Designing a minibinder for an Acinetobacter IclR-type protein

The binder covers a mixed surface on its target, an HTH iclR-type domain-containing protein from Acinetobacter. A helix displaying leucines and a phenylalanine is accompanied by strands and loops that offer charged side chains, further nonpolar patches and exposed backbone.

Target sequence: MHDLNENAGIQSIDYTAQVLELFCKTRARLSLKEIAQQLGESPAKIFRYLVSLTRIGLLHKTENNEYEVGALALNLSFRALNALDPVEEACKTAKAINYETGYGTAVSIWGSLGPTVIKTFDPSRSVYSQIRVGSVMTLVNSSIGNTFAKYIPEHLLKQSLELDSMRSSGQKLSQKDKQDFMQRMKEQRSEQLTVMIDRPSRGLSSISIPVFSISEEVQFVITIFHISDLLLEQQDQVQAYLSAKILELSKSIGAN

Starting binder, 87 residues: MTPVVRSYQPELDEVMEGGRALQRRIRRDPDSGDPYQRRLNRQGLRLAIEILRKYRRKLRRLADPGDDDDRAFIAAITATIRDLERS

A model of the two together, with the target as the first chain:
């Protein structure tokens, strides 16, 4: 038995998917003629589908005799969006990783002062860490900072490195050091995981990974951290686990 | 605009546009249309307002108060909620 009841559905409903897919683009408005032409079908056939789709509210016919997304489709999309909160999902993922592994975890965003931690879950042993809610992490000496530095626009990275040099707690880098760092980050873009051993604090290590938005911009960074010996002991397994969790998270927030 | 606020912008722009579309449909045919279509339009409008209020609260916590674009985006959400409530 190679195929399950592929003909069990209603063929006319299955066909409406092709019509509806034309309206998956933002602000699509199409005339009957345009829809029929794009689908390679007669206008008479397409008209019958448009009457039914308009009647049930999946499409709406405008005063200009064009079709657009209808109220039923908007209701469904709003309910889907109302159930989704990317920051909340990121925090749930960080919490799950913490519970399942015992490692410290953090969620960070790009704030006005640079990489900013917005949530943490403590490692199984108490450790001193600069990875705390409200901390602004250094660009150069933290896995969080390096991860953002790989993926933010170059002009923003350059500006942020200047800001770090101006703060009393920031790193003082020469112009050559800044250029070298920016070049390294550009070269490392294909390596999403960033591992930092004994930095920013000696004896503490971390692994950070970016989470991209639908617009393919880095939205937040998820970090695991622990005492260096504990984290390094299972590093390969941890990296595979983290990558799988982040793929899961990316799918749940609609990113590819 | 800060990256965190920008990450919400495309979806919230769609909600604001969708809510305005539903409001326009209600205003053009408030009492003479199909009762089913009226229910869908009004339900969708209420959902749009609910979503915009939810995310405005969240963005107020996440936004940079010193970033002009962050403030402008939150203000646009506020203005939209006000407009949509004026059915």
């Amino acid at each position: 038995m190679h195929d399950l009841n592929e003909n069990a559905g209603i063929q006319s409903i299955d066909y409406t998917a092709q019509v509806l897919e034309l309206f998956c683009k933002t602000r699509a408005r199409l005339s009957l003629k345009e829809i029929a032409q794009q689908l390679g079908e007669s206008p008479a056939k397409i008209f019958r589908y448009l009457v039914s789709l308009t009647r049930i509210g999946l499409l709406h016919k405008t005063e200009n005799n064009e079709y657009e997304v209808g109220a039923l489709a908007l209701n469904l999309s709003f309910r889907a969006l109302n159930a989704l909160d990317p920051v909340e999902e990121a925090c749930k993922t960080a919490k799950a990783i913490n519970y399942e592994t015992g490692y410290g975890t953090a969620v960070s965003i790009w704030g006005s002062l640079g990489p900013t931690v917005i949530k943490t879950f403590d490692p199984s042993r108490s450790v001193y860490s600069q990875i705390r809610v409200g901390s602004v992490m250094t660009l150069v000496n933290s896995s969080i900072g390096n991860t953002f530095a790989k993926y933010i626009p170059e002009h923003l990275l350059k500006q942020s490195l200047e800001l770090d040099s101006m703060r009393s707690s920031g790193q003082k880098l020469s112009q050559k050091d800044k250029q070298d760092f920016m070049q390294r980050m550009k070269e490392q873009r294909s390596e999403q995981l960033t591992v930092m051993i004994d930095r920013p604090s000696r004896g503490l290590s971390s692994i950070s990974i970016p989470v991209f938005s639908i617009s393919e911009e880095v939205q937040f960074v998820i970090t695991i951290f622990h005492i260096s010996d504990l984290l390094l002991e299972q590093q390969d397994q941890v990296q595979a686990y983290l990558s799988a969790k982040i793929l899961e998270l990316s799918k749940s927030i609609g990113a590819n | 605009m800060t990256p965190v606020v920008r990450s919400y912008q495309p979806e919230l722009d769609e909600v604001m546009e969708g809510g305005r579309a539903l409001q326009r449909r209600i205003r053009r045919d408030p009492d003479s249309g199909d009762p089913y279509q009226r229910r869908l339009n009004r339900q969708g409008l209420r959902l749009a307002i609910e979503i915009l209020r939810k995310y405005r609260r969240k963005l107020r916590r996440l936004a940079d108060p010193g970033d002009d674009d962050d403030r402008a985006f939150i203000a646009a959400i506020t203005a939209t909620i006000r407009d949509l409530e004026r059915s």

The binder meets this surface mainly with helices 1 and 2. Each trial makes replacements in the template, meaning the best binder so far. All structures and outcomes here come from computation, and none reflects a measurement.

1. Q: What happens with L22F in helix 1 and K54A in helix 2?
A: Predicted affinity falls sharply. In the template, L22 rests against target A71 and L74, and K54 hydrogen-bonds to the backbone of target N82. The variant cannot be placed reliably, so its contacts are unknown. A ring too bulky for the leucine's place, or the missing lysine bond, could be responsible.

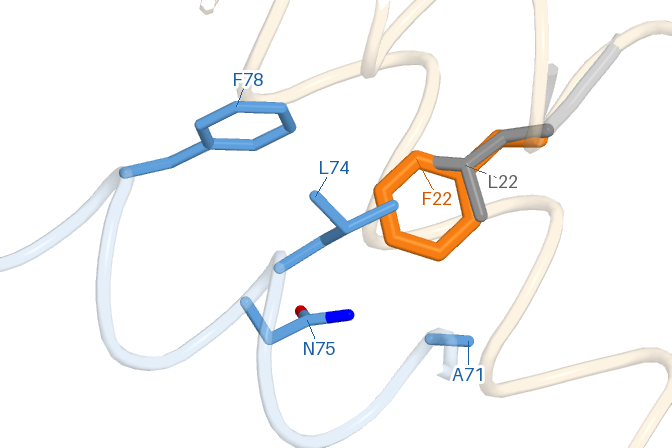
L22F overlaid on the template's pose, with the old side chain gray, the new one orange, and target A71, L74, N75 and F78 blue. Dashes in these pictures mark polar contacts in a single prediction; a bond that most other predictions lack is treated as absent in the text.

2. Q: How does R28K in helix 1 fare with G44R and K58Q in helix 2?
A: The variant scores far below the template, and its binding position is uncertain. Beforehand, R28 and K58 form salt bridges with target E63 and D85 respectively, while the G44 backbone bonds to target N75. Glycine permits a close approach that arginine may obstruct, though this replacement is not tested alone.

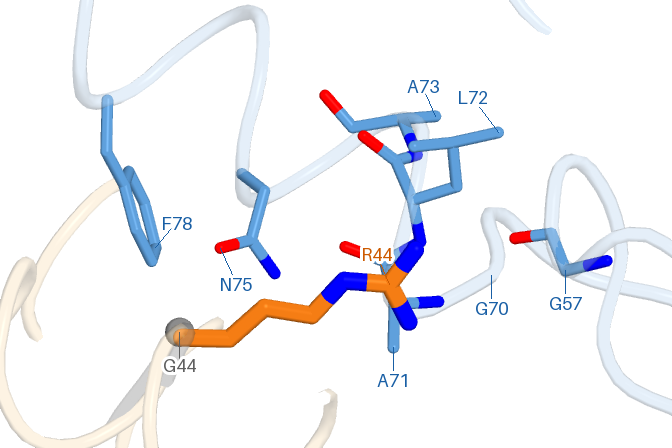
G44R overlaid on the template's pose, near target L72, N75 and F78.

3. Q: What about E17Y and L22K in helix 1, plus L47M in helix 2?
A: Predicted binding is greatly reduced, and no dependable arrangement emerges. In the template, E17 only grazes target R27, whereas L22 meets target A71 and L74, and L47 meets target F78 and R79. Putting a charged lysine on a nonpolar patch is one plausible cost.

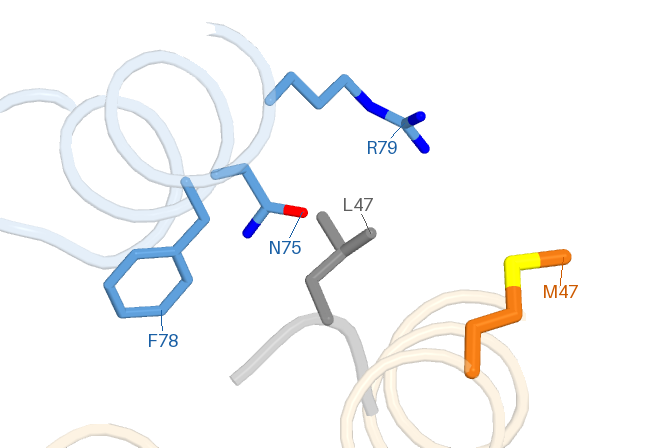
L47M overlaid on the template's pose, beside target N75, F78 and R79.

4. Q: What follows from E17R and R25Y in helix 1, with I51F in helix 2?
A: Predicted affinity is lower. R17 finds no lasting partner. Y25 retains the contacts with target H60 and the target V69 backbone, but a hydrogen bond replaces the salt bridge to target E68. F51 trades target F78 for L81, which binder E11 stops touching. These shifts do not single out a cause.

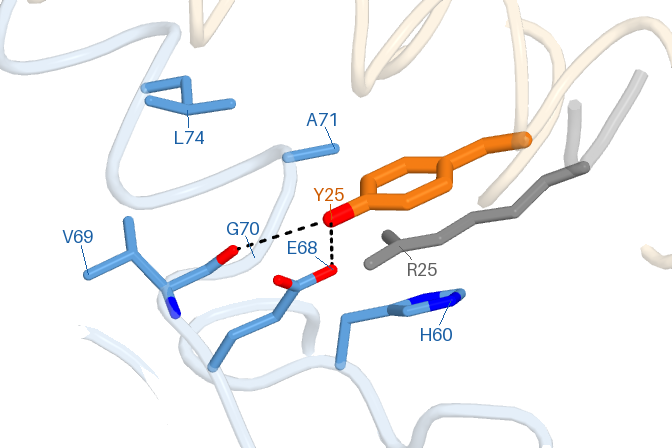
R25Y beside target H60, E68 and V69.

5. Q: And if R25Y is paired with E11Q, also in helix 1?
A: Predicted affinity rises, and this becomes the template. Q11 stays against target L81 and also reaches target L84, bonding to its backbone, as an amide's hydrogen donor allows. The Y25 ring lies against target H60, E68 and G70, with hydrogen bonds to E68 and the V69 backbone. Either replacement could supply the gain.

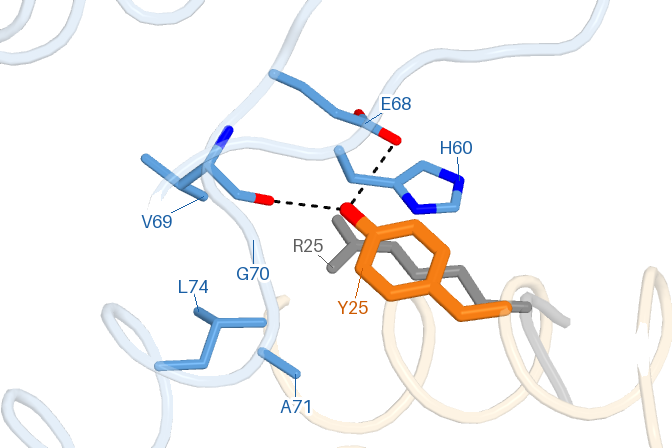
R25Y with target H60, E68, V69 and G70.

6. Q: What do Q11K and E14D do in helix 1?
A: The pair is predicted to be harmful. K11 reproduces glutamine's contacts with target L81 and L84. The shorter D14, however, loses the salt bridge to target R27 and merely brushes target F78, while binder V15 leaves target L81. Reduced reach may matter, as may the new positive charge.

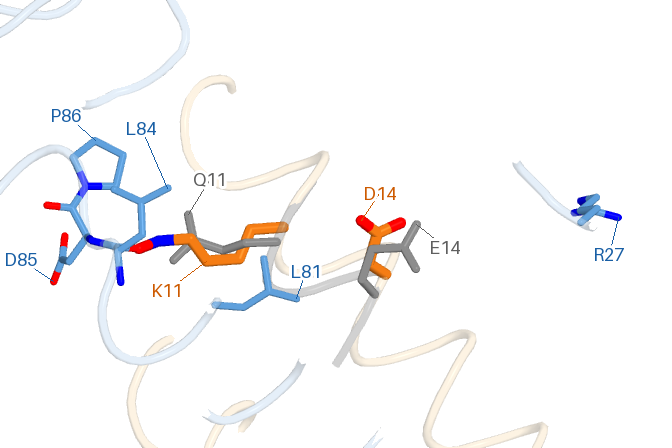
Q11K and E14D with target R27, L81 and L84.

7. Q: How does the template respond to E17R in helix 1 and Y55F in helix 2?
A: Predicted binding is improved, and both are carried forward. F55 gives up tyrosine's hydrogen bonds to the backbone of target N82 and L84, and sits against target N82 and D85. R17 turns a salt bridge with target R27 into a meeting of like charges. The contacts do not explain this gain.

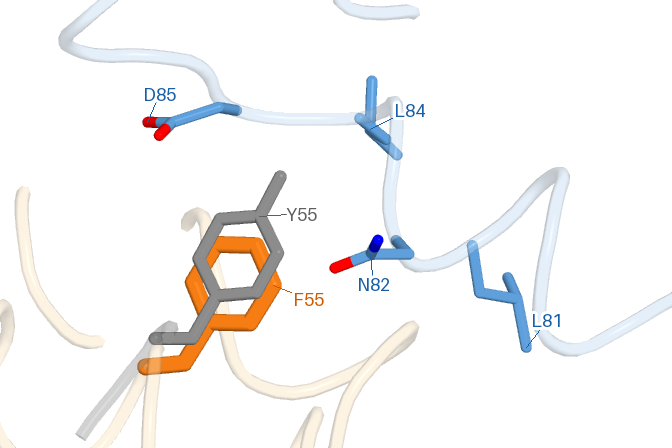
Y55F beside target N82, L84 and D85.

8. Q: What comes of Y36L and F55L, both in helix 2?
A: Predicted affinity falls. L36 still touches target I56 but has no hydroxyl to bond with its backbone. L55 loses the ring's hold on target N82 and D85, and binder Q11 and V15 also shed contacts. Leucine may be too short at either site.

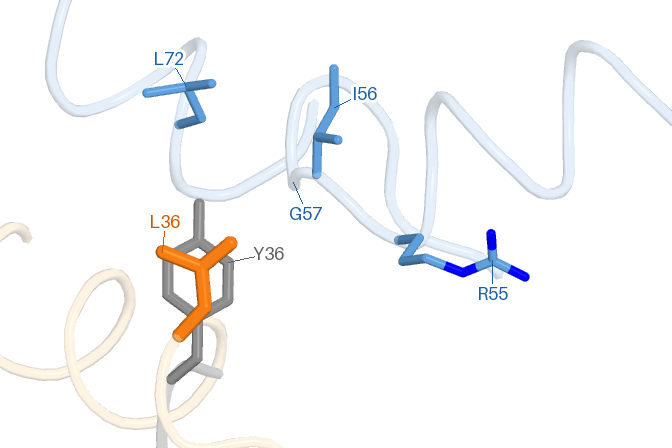
Y36L near target R55, I56 and G57.

9. Q: What if the replacements are R17Y in helix 1 and Y36R in helix 2?
A: This variant scores below the template. Y17 remains against target R27 without the charge repulsion, and R36 preserves the interactions with target I56. Yet neighbouring binder Q37 loses its bonds to the backbone of target T54 and R55, suggesting that the cost may lie beside a replaced residue.

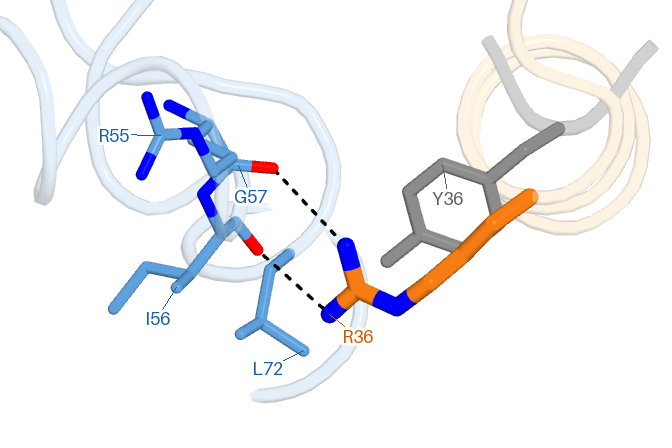
Y36R near target R55, I56 and L72.

10. Q: Where do V4I, E14F and A21Q, all in helix 1, lead?
A: Predicted binding is reduced. I4 extends from target I109 to V87 and F220, F14 covers target L74, S77, F78 and L81, and Q21 bonds to target E68 and the V69 backbone. The old E14 and A21 hardly engage. Meanwhile binder S7, Q11 and V15 lose packing, so the added bulk may unsettle the helix.

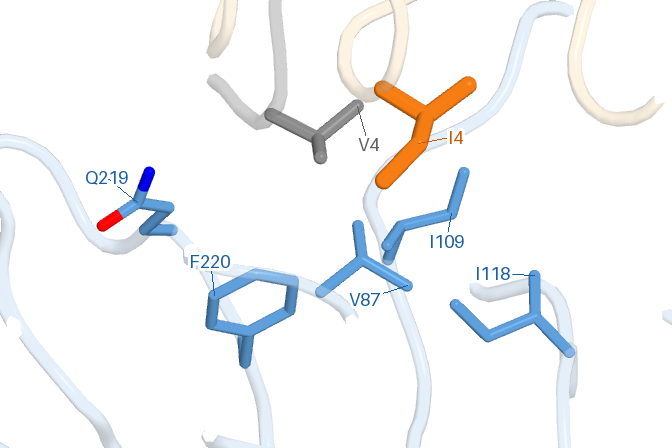
V4I among target V87, I109 and F220.

11. Q: How do S7G and E14F in helix 1 combine with I51F in helix 2?
A: Predicted affinity is higher, and all three enter the template. F14 settles against target S77, F78, L81 and I214, a largely nonpolar patch suited to a ring. G7 exchanges serine's packing for a backbone bond to target Q219, and F51 moves from target F78 to L81. Both phenylalanines appear in earlier losing combinations, so their value probably depends on context.

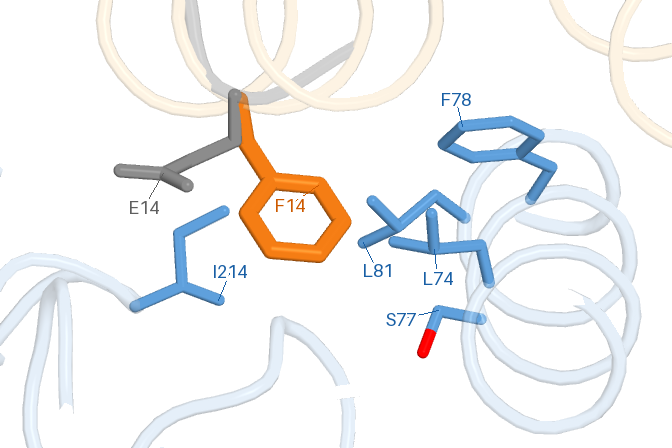
E14F, with the old binder overlaid on the new pose, beside target S77, F78, L81 and I214.

12. Q: What is the effect of R6E in helix 1 with Q43N and L47F in helix 2?
A: Predicted affinity falls steeply. E6 leaves target W110 for G111 and S112. The shorter N43 scarcely reaches target N75, and F47 swaps that same residue for target N82. Binder G7 also loses its bond to target Q219. Loosening along both helices may account for the drop.

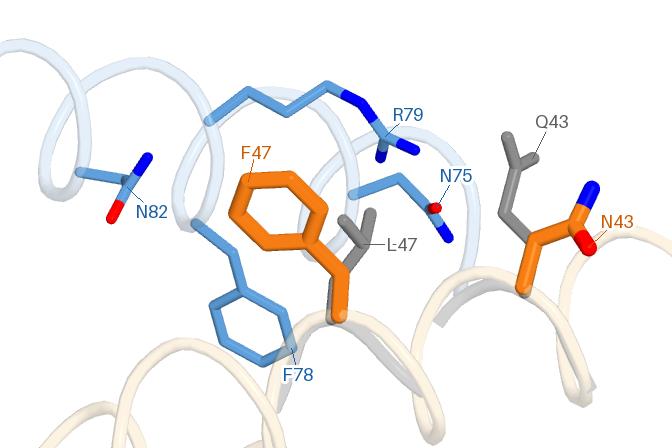
L47F and Q43N with target N75, F78, R79 and N82.

13. Q: What happens when helix 1 takes V4Q and R24D?
A: Predicted binding is essentially unchanged, and the template stays. Q4 lets go of target I118, which binder P3 picks up. D24 loses a salt bridge with target E68 but also ends the repulsion from target R29. These gains and losses may cancel.

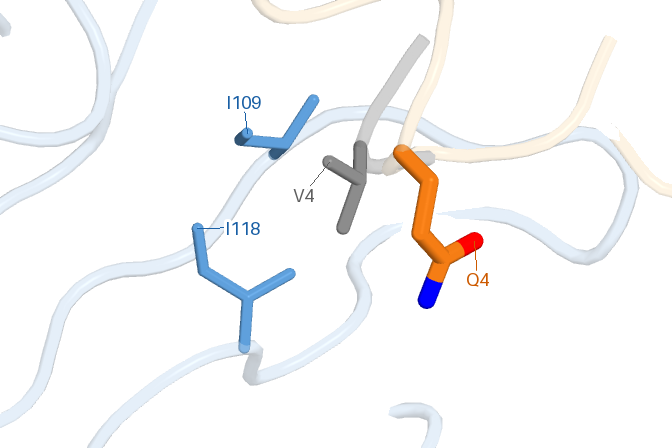
V4Q near target I109 and I118.

14. Q: How about Y8F and Y25L in helix 1?
A: Predicted affinity is much lower. F8 keeps target P86 and V87 but, lacking a hydroxyl, loses the bond to target D85. L25 touches only target H60, forfeiting the bonds to target E68 and V69. These polar links likely matter, although the two sites cannot be judged separately.

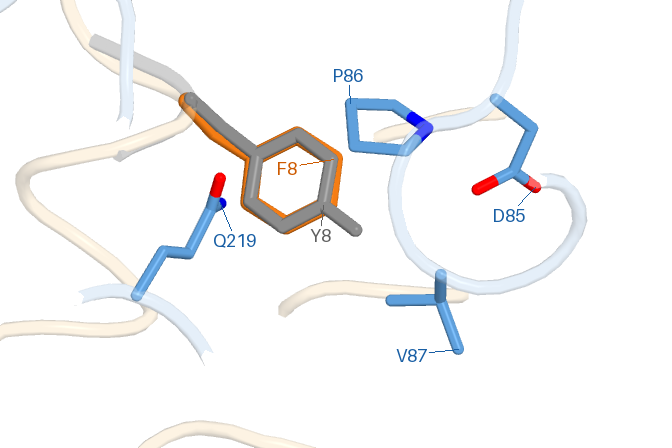
Y8F, with the old binder overlaid on the new pose, near target D85, P86 and V87.

15. Q: What results from R17E in helix 1 and A48M in helix 2?
A: Together they are predicted to be very harmful. E17 does not recover its earlier salt bridge with target R27, and M48 touches target F78 just as alanine does. Binder Q11 loses a bond to the backbone of target I253. Methionine may crowd the interface, but the contacts leave so large a loss unexplained.

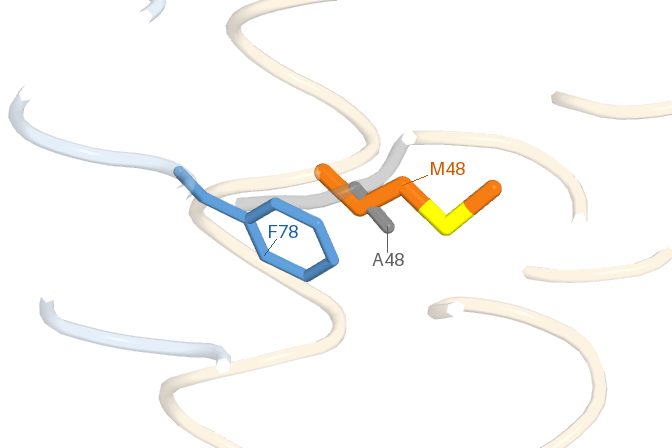
A48M beside target F78.

16. Q: How do Y25Q and R28A in helix 1 fare with F55N in helix 2?
A: The design scores below the template. Q25 keeps tyrosine's hydrogen bonds but no longer covers target G70. A28 cannot form the salt bridge with target E63, and N55 loses touch with target D85. Lost ring surface and lost charge pairing may both contribute.

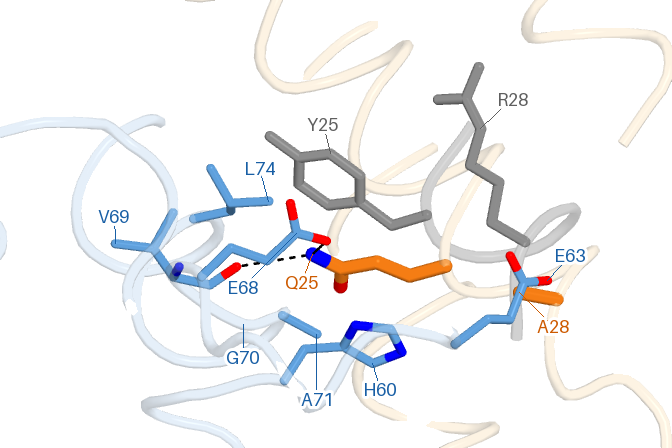
Y25Q and R28A with target H60, E63, E68 and G70.

The best design is the template from trial 11. It carries S7G, E11Q, E14F, E17R, R25Y, I51F and Y55F, and its predicted affinity is far higher than the starting binder's.

Final sequence: MTPVVRGYQPQLDFVMRGGRALQRYIRRDPDSGDPYQRRLNRQGLRLAIEFLRKFRRKLRRLADPGDDDDRAFIAAITATIRDLERS

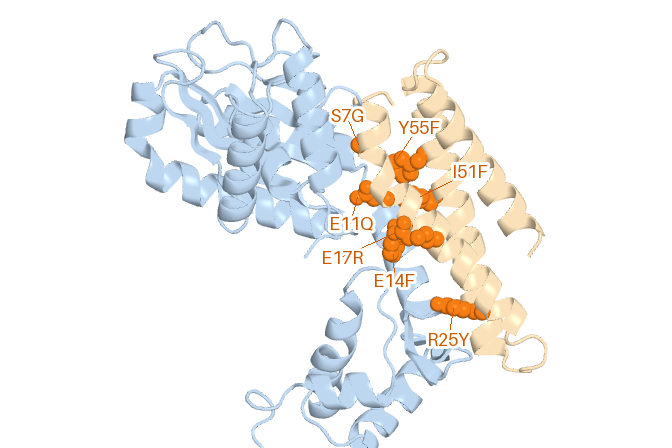
The final complex, with the target pale blue, the binder pale orange, and side chains that differ from the start as orange spheres.

What does this target want from a binder? Since replacements come in groups, preferences at single positions are inferences. Against the target helix running from A71 to N82, the predictions favor a nonpolar binder face made of F14, V15, L22, L47 and F51, with small residues at binder positions 44 and 48.

Around that core, they favor tyrosines that both pack and hydrogen-bond: Y8 at target D85, Y25 at target E68 and V69, and Y36 at target I56. The favored binder also has glycine at 7, glutamine at 11, a ring at 55, R6 beside target W110, and R28 and K58 facing target acids. Binder positions 4 and 24 appear tolerant.

The predictions disfavor combinations that enlarge binder positions 44 or 48, put a ring or charge at 22, or strip out those tyrosines. They also caution against counting on extra contacts at one site without checking what the rest of the helix gives up.